Engineer: A lone phenylalanine sits among the many charged side chains of this site on bacterial ribose 5-phosphate isomerase B.

The target is: MIYLGADHGGFSFKEKIKEFLNELKIEYQDLGNLKFDPGDDFTEFALSVAKKVAETGGKGILFCTNGFGMCIVANKIKGIRAVVPTTKKTAQQSREHLDANVLCLGEHVVSFREARKIIKIWLETEFFNKERYTRRLKKIEEIEK

The starting minibinder is: QPPPPPPPNYTAPPGGGTIKENFRDYRRRLKRRLAEARRSGDKAEAALNQELIDELDDSDRQQ

Computed backbone of the complex, before any changes:
Amino acid sequence: MIYLGADHGGFSFKEKIKEFLNELKIEYQDLGNLKFDPGDDFTEFALSVAKKVAETGGKGILFCTNGFGMCIVANKIKGIRAVVPTTKKTAQQSREHLDANVLCLGEHVVSFREARKIIKIWLETEFFNKERYTRRLKKIEEIEK
Amino acid sequence: QPPPPPPPNYTAPPGGGTIKENFRDYRRRLKRRLAEARRSGDKAEAALNQELIDELDDSDRQQ
């Protein structure tokens, strides 16, 4: 399951990406905001998505102006590894090396076409599951205690 | 009188395929739409589907 979230700064991207996922026949749940609200705060939506990903073992995609605030909030939730890649290569590496489970995108950082490419590679890429990477992930988990 | 808030939006895809299978099937559908648009003379639809196919090609990993 893929969980989506956006504040007003990423609302347009989230709505366009929902249409993209519909065309792909990829299941998702939109955790808000469901309406454009210029007074909303990114913290609420990042928290909602991060909690669902942590509870279910799914993936999350968060949209805002630059992606950084969403990433910071999501990473406060135990078990979440949120990233803000701006290229296909960094999106791929976040999966291969870190088993990243929350993708944060900035509507003012990447074009909609680049966002589609980043999402594709990020969703398609599997964790390498090598000893040195699993060892490092365990050290991250120990910090979250 | 505002309408009631909808539940969280979702799509219920028909298959249980992998993500890679979903993208492969999407590419196949785009190719079908492109061919149909060309036969019917719908140049805007043909250009749209060709652009989306090119995007998939650009995003695929090279060996």
């Amino acid at each position: 399951m893929i969980y989506l979230g956006a504040d007003h700064g990423g609302f347009s991207f989230k709505e366009k990406i929902k249409e993209f996922l519909n065309e792909l026949k990829i299941e998702y749940q939109d955790l808000g905001n469901l309406k454009f609200d210029p007074g909303d705060d990114f913290t609420e939506f990042a928290l909602s998505v991060a909690k669902k990903v942590a509870e279910t073992g799914g993936k999350g995609i968060l949209f805002c102006t630059n992606g950084f605030g969403m990433c910071i909030v999501a990473n406060k939730i135990k078990g979440i590894r949120a990233v803000v890649p701006t290229t296909k290569k960094t999106a791929q590496q976040s999966r291969e090396h870190l088993d990243a489970n929350v993708l944060c995108l900035g509507e003012h950082v990447v074009s909609f076409r680049e966002a589609r490419k980043i999402i594709k590679i990020w969703l398609e890429t599997e964790f390498f599951n090598k000893e040195r990477y699993t060892r490092r992930l365990k050290k991250i988990e120990e910090i979250e205690k | 009188q505002p309408p009631p808030p909808p539940p969280p939006n979702y799509t219920a895809p028909p298959g249980g395929g992998t993500i890679k299978e979903n993208f492969r099937d999407y590419r196949r559908r785009l190719k079908r739409r492109l061919a149909e648009a060309r036969r019917s003379g719908d140049k805007a639809e043909a250009a749209l589907n060709q652009e989306l196919i090119d995007e998939l090609d650009d995003s695929d990993r090279q060996q």

Analyst: Every structure and outcome here is computed by a prediction model, not measured. Mutations are in the binder, and the residues they touch are the target's. Each mutant is built on the incumbent, the best design so far, and compared with it.

Engineer: N22 hydrogen-bonds to the backbone of L24 and K25 and touches I26. E55 lies against R113, R116 and K117, salt-bridging the arginines. Do N22→R and E55→L together improve binding?

Analyst: Yes, predicted binding goes up, and both carry forward. R22 bonds to the K25 backbone and rests on K25 and I26. L55 keeps the same neighbors without salt bridges, perhaps suiting their long carbon stems. This mutant alone cannot divide the credit.

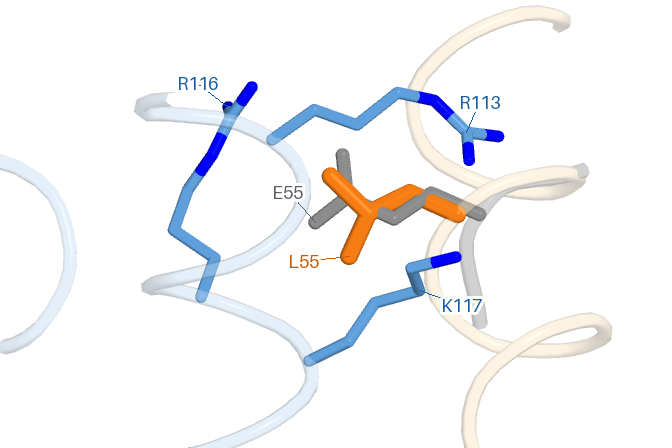
E55→L beside target R113, R116 and K117, with the old side chain gray, the new one orange and target residues blue. Only one of the repeated predictions is pictured each time, with dashes for its possible hydrogen bonds; the text follows the consensus of the predictions, so the two can differ.

Engineer: P8, in the binder's opening loop, grazes K18 and Y28. True or false: P8→A boosts affinity.

Analyst: True, predicted affinity rises, and A8 joins the incumbent. It makes a backbone hydrogen bond with D30 on a target strand. Alanine has the backbone NH that proline lacks, which probably permits the pairing.

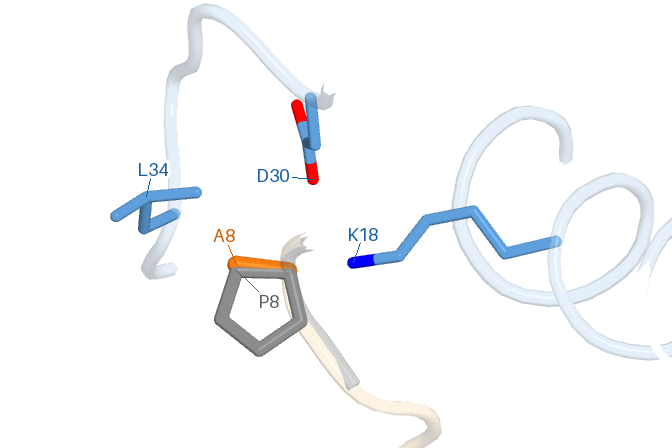
P8→A with target K18, D30 and L34.

Engineer: Neighboring N9 touches Q29 and bonds to the D30 backbone. Is N9→D an improvement?

Analyst: No, a predicted step backward. D9 has no lasting contact, and binder P6 and P7 lose contacts with E15 and K18. Aspartate lacks asparagine's hydrogen-bond donor and may be repelled by target D30.

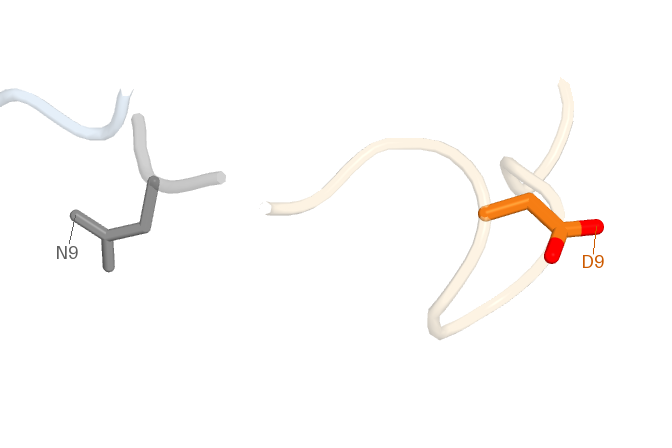
N9→D, with the old binder overlaid on the new pose and no target residue near enough to draw.

Engineer: Y10 pairs its backbone with Y28 and lies against that residue, N22, K25 and I26. Does Y10→F help?

Analyst: No, it is predicted to bind worse. F10 only brushes M1 and E27, and binder P6 and P7 again lose contacts. The hydroxyl may help seat the loop, though the contacts don't show how.

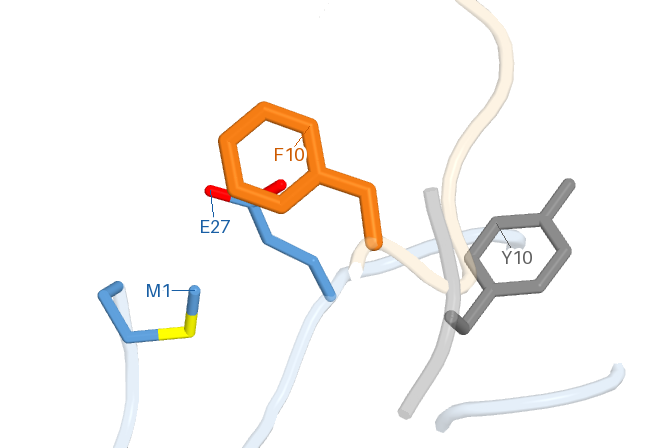
Y10→F near target M1 and E27, with the old binder overlaid on the new pose.

Engineer: D58, in the binder's second helix, salt-bridges R113. True or false: D58→S with Y10→D, at that same tyrosine, raises affinity.

Analyst: False; computed affinity falls. S58 bonds to K117 and, through backbone, K88, while D10 has no steady partner. Losing tyrosine is a plausible cause, as with phenylalanine, but the mutations aren't separated.

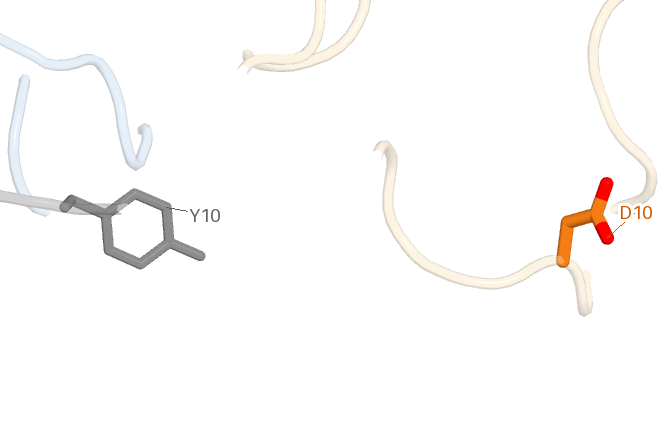
Y10→D, with the old binder overlaid on the new pose and no target residue near enough to draw.

Engineer: F23, in the first helix, nestles against F20, L24, K120 and E124. Does F23→Y beat the incumbent?

Analyst: No, it is a large predicted step backward. Y23 keeps those neighbors except E124, and binder P6 and P7 lose contacts. This largely nonpolar spot probably accommodates a hydroxyl poorly.

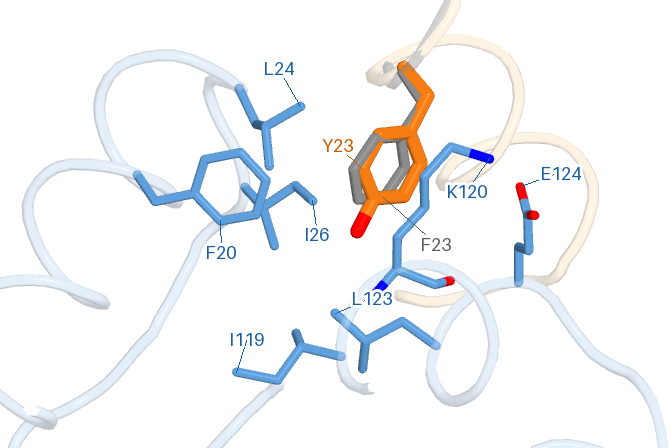
F23→Y among target F20, L24, I26, I119, K120, L123 and E124.

Engineer: A12, in the loop, touches E27 and makes a backbone hydrogen bond to it. Does A12→L bind better?

Analyst: No, modelled binding weakens. L12 holds no steady contact, and the loop also loses E15 and K18. Leucine may be too bulky to lie close to the strand.

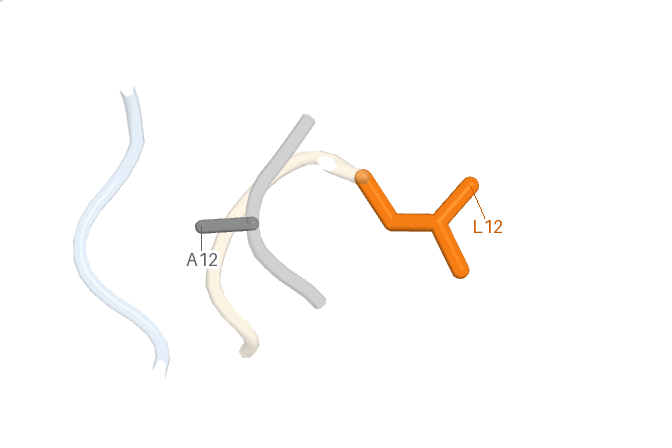
A12→L, with the old binder overlaid on the new pose and no target residue near enough to draw.

Engineer: N9 meets Q29 and D30, while R61 has no steady partner. True or false: N9→Y with R61→E boosts affinity.

Analyst: False; predicted affinity drops. Y9 touches Q29 but lacks the D30 bond, and E61 finds no partner either. That bond also disappears with aspartate, so it may matter, though E61 could contribute.

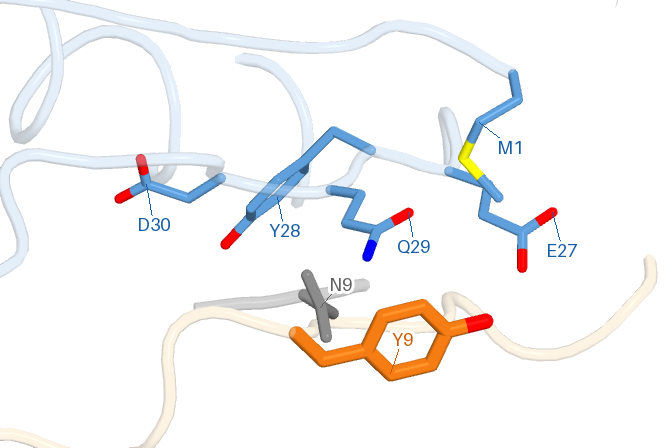
N9→Y with target M1, E27, Y28, Q29 and D30.

Engineer: S59, in the second helix, touches K117 and hydrogen-bonds to K120. Is S59→A an improvement?

Analyst: Yes, a predicted improvement, and it carries forward. A59 rests against both lysines, and binder R61 gains a backbone bond to K88. Alanine favors helices and probably suits the lysines' carbon stems.

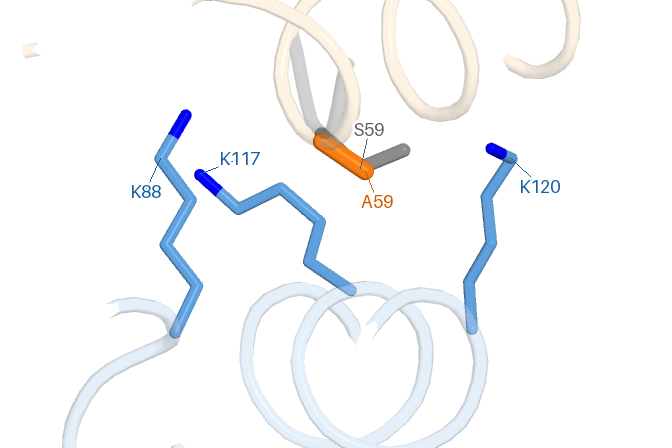
S59→A with target K88, K117 and K120.

Engineer: L55 lies against R113, R116 and K117. Does reverting it, L55→E, help?

Analyst: No, it is predicted to bind far worse, even though E55 salt-bridges R116 and binder D58 bridges K117. This isolates leucine's benefit. Covering the stems of these basic residues seems worth more than pairing with their charges.

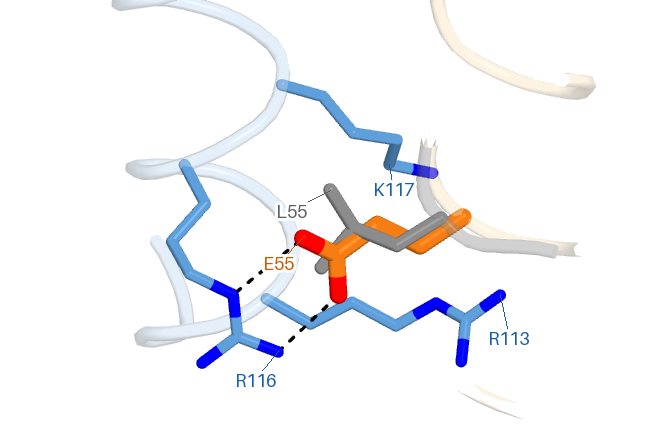
L55→E beside target R113, R116 and K117.

Engineer: R22 rests on K25 and I26 and bonds to the K25 backbone. True or false: R22→Y raises affinity.

Analyst: False; predicted affinity falls sharply. The model cannot place this mutant reliably, so contacts offer no explanation. Both asparagine and arginine reach the target backbone here, which a rigid ring may not manage.

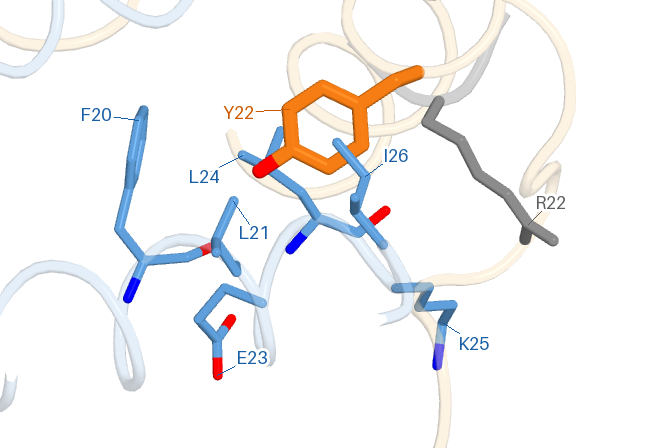
R22→Y, overlaid on the earlier design's pose, with target F20, L21, E23, L24, K25 and I26.

Engineer: R33 salt-bridges E23. D58 bridges R113 and has a backbone bond to K88. Do R33→D and D58→H improve on the incumbent?

Analyst: No, the prediction is much worse. D33 loses its partner. H58 keeps K88 and bonds to K117, but the R113 bridges from binder positions 51 and 58 disappear. Lost charge pairing is a likely cause, with neither mutation isolated.

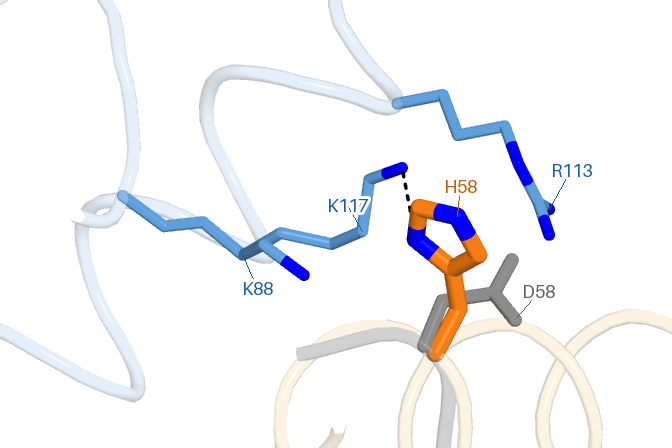
D58→H with target K88, R113 and K117.

Engineer: L52 only skims R116, and R61 has its backbone bond to K88. Do L52→Q and R61→Q strengthen binding?

Analyst: No, predicted binding goes down. Q52 gains a hydrogen bond to R116 and Q61 keeps K88, so these contacts don't explain the loss.

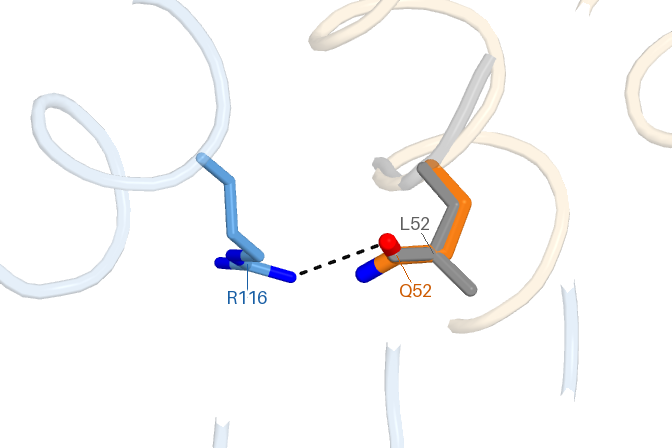
L52→Q beside target R116.

Engineer: True or false: L52→D alone, at that same light contact with R116, boosts affinity.

Analyst: False; computed affinity declines despite a new salt bridge to R116. Both polar replacements appear in weaker predictions, so leucine may be supporting the binder's own helix or core.

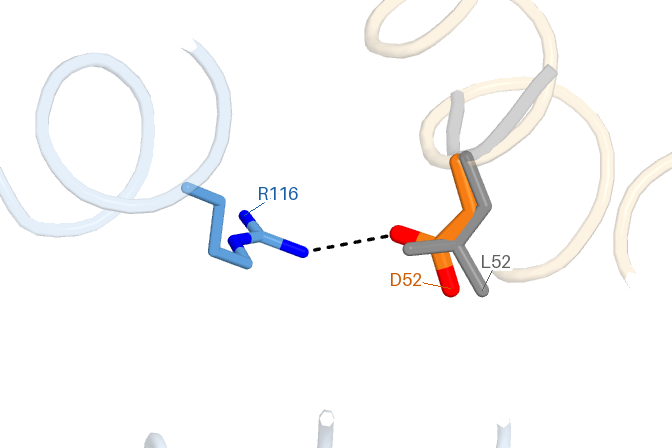
L52→D beside target R116.

Engineer: K20, in the first helix, lies against E124. Is K20→L an improvement?

Analyst: No, a predicted step backward. L20 still touches E124, but the binder shifts and its P6 loses E15, K18 and E19. A positive charge near that glutamate may help set the orientation.

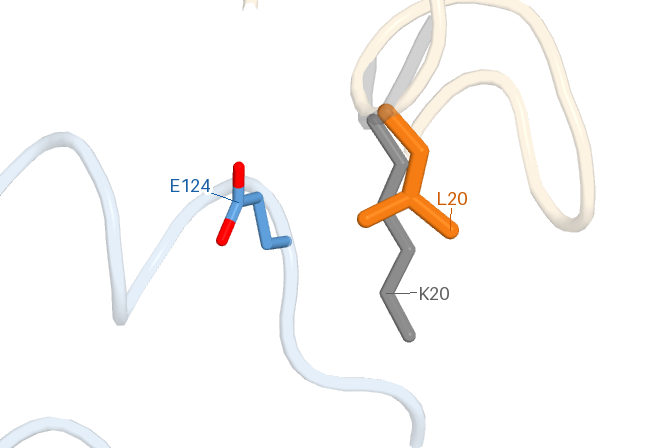
K20→L beside target E124.

Engineer: A8 pairs with D30, and L55 covers R113, R116 and K117. Does reverting both, A8→P and L55→E, help?

Analyst: No, modelled binding is far worse. P8 loses the backbone bond and just grazes L34, while E55 bridges both arginines. This fits the earlier results at each position.

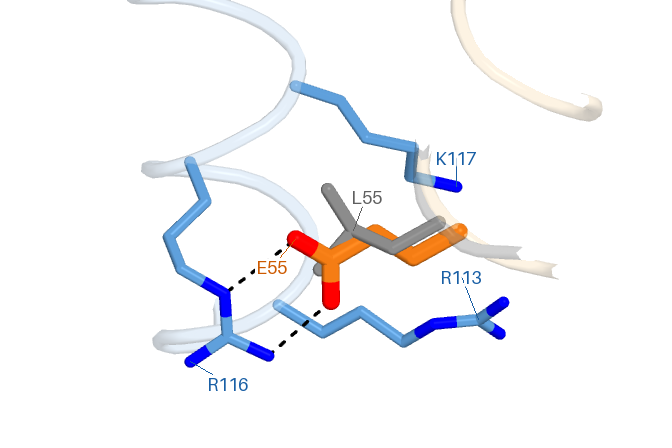
L55→E with target R113, R116 and K117.

Engineer: R29, in the first helix, bonds to the E23 backbone and touches K25. True or false: R29→E raises affinity.

Analyst: False; predicted affinity goes down. E29 makes no lasting contact and the binder shifts. Glutamate cannot donate the hydrogen bond that arginine probably gives to a backbone carbonyl.

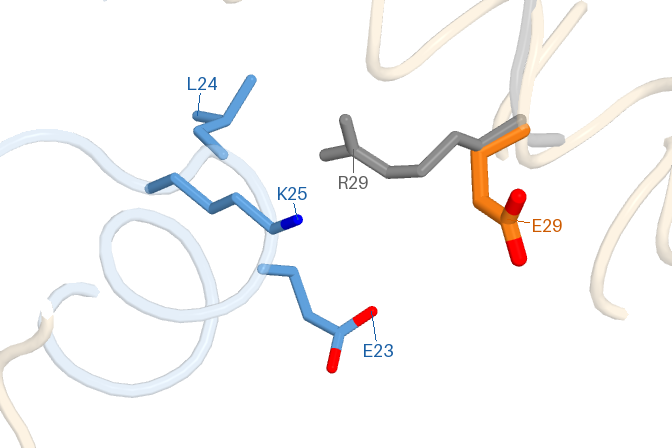
R29→E with target E23, L24 and K25.

Engineer: Is R29→I, replacing the same contacts with E23 and K25, an improvement?

Analyst: No, it is a large predicted setback. I29 also lacks a steady partner, and binder P6 and P7 lose contacts. Since an uncharged replacement also does worse, arginine's reach and hydrogen bonding probably matter.

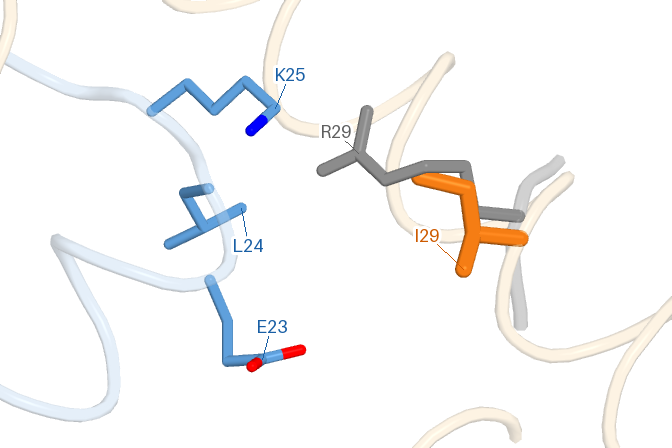
R29→I with target E23, L24 and K25.

Engineer: Which design is best overall?

Analyst: The incumbent with P8→A, N22→R, E55→L and S59→A. It is predicted to bind far better than the start, with a confidently modelled interface.

Its sequence is: QPPPPPPANYTAPPGGGTIKERFRDYRRRLKRRLAEARRSGDKAEAALNQELIDLLDDADRQQ

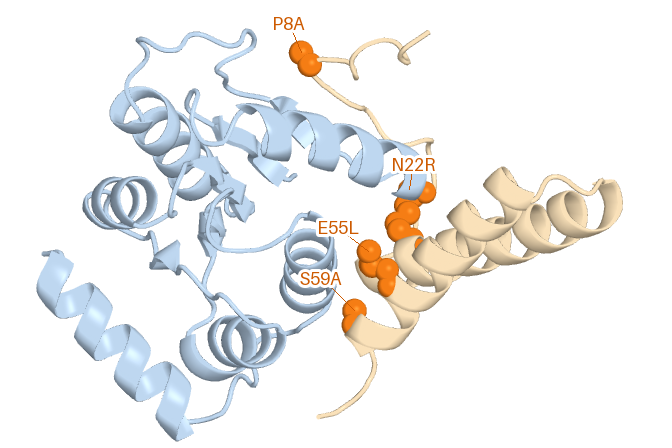
The final complex, with the target pale blue, the binder pale orange and side chains that differ from the start as orange spheres.

Engineer: What does this target want from a binder?

Analyst: The predictions favor a loop lying along target E27 to D30, with a free backbone NH at binder position 8, asparagine at 9, tyrosine at 10 and a small residue at 12. In the first helix, they favor phenylalanine at 23 against target F20 and L24, lysine at 20 near E124, and arginines at 22 and 29 reaching the target backbone. In the second, they favor leucine at 55 and alanine at 59 against the basic stretch from R113 to K120, with leucine kept at 52. The charges at 33 and 58 look worth keeping, on weaker evidence.

They disfavor proline at 8, tyrosine at 22 or 23, and glutamate or isoleucine at 29. They also disfavor acids at 52 and 55, where the leucines do better even though the acids form salt bridges.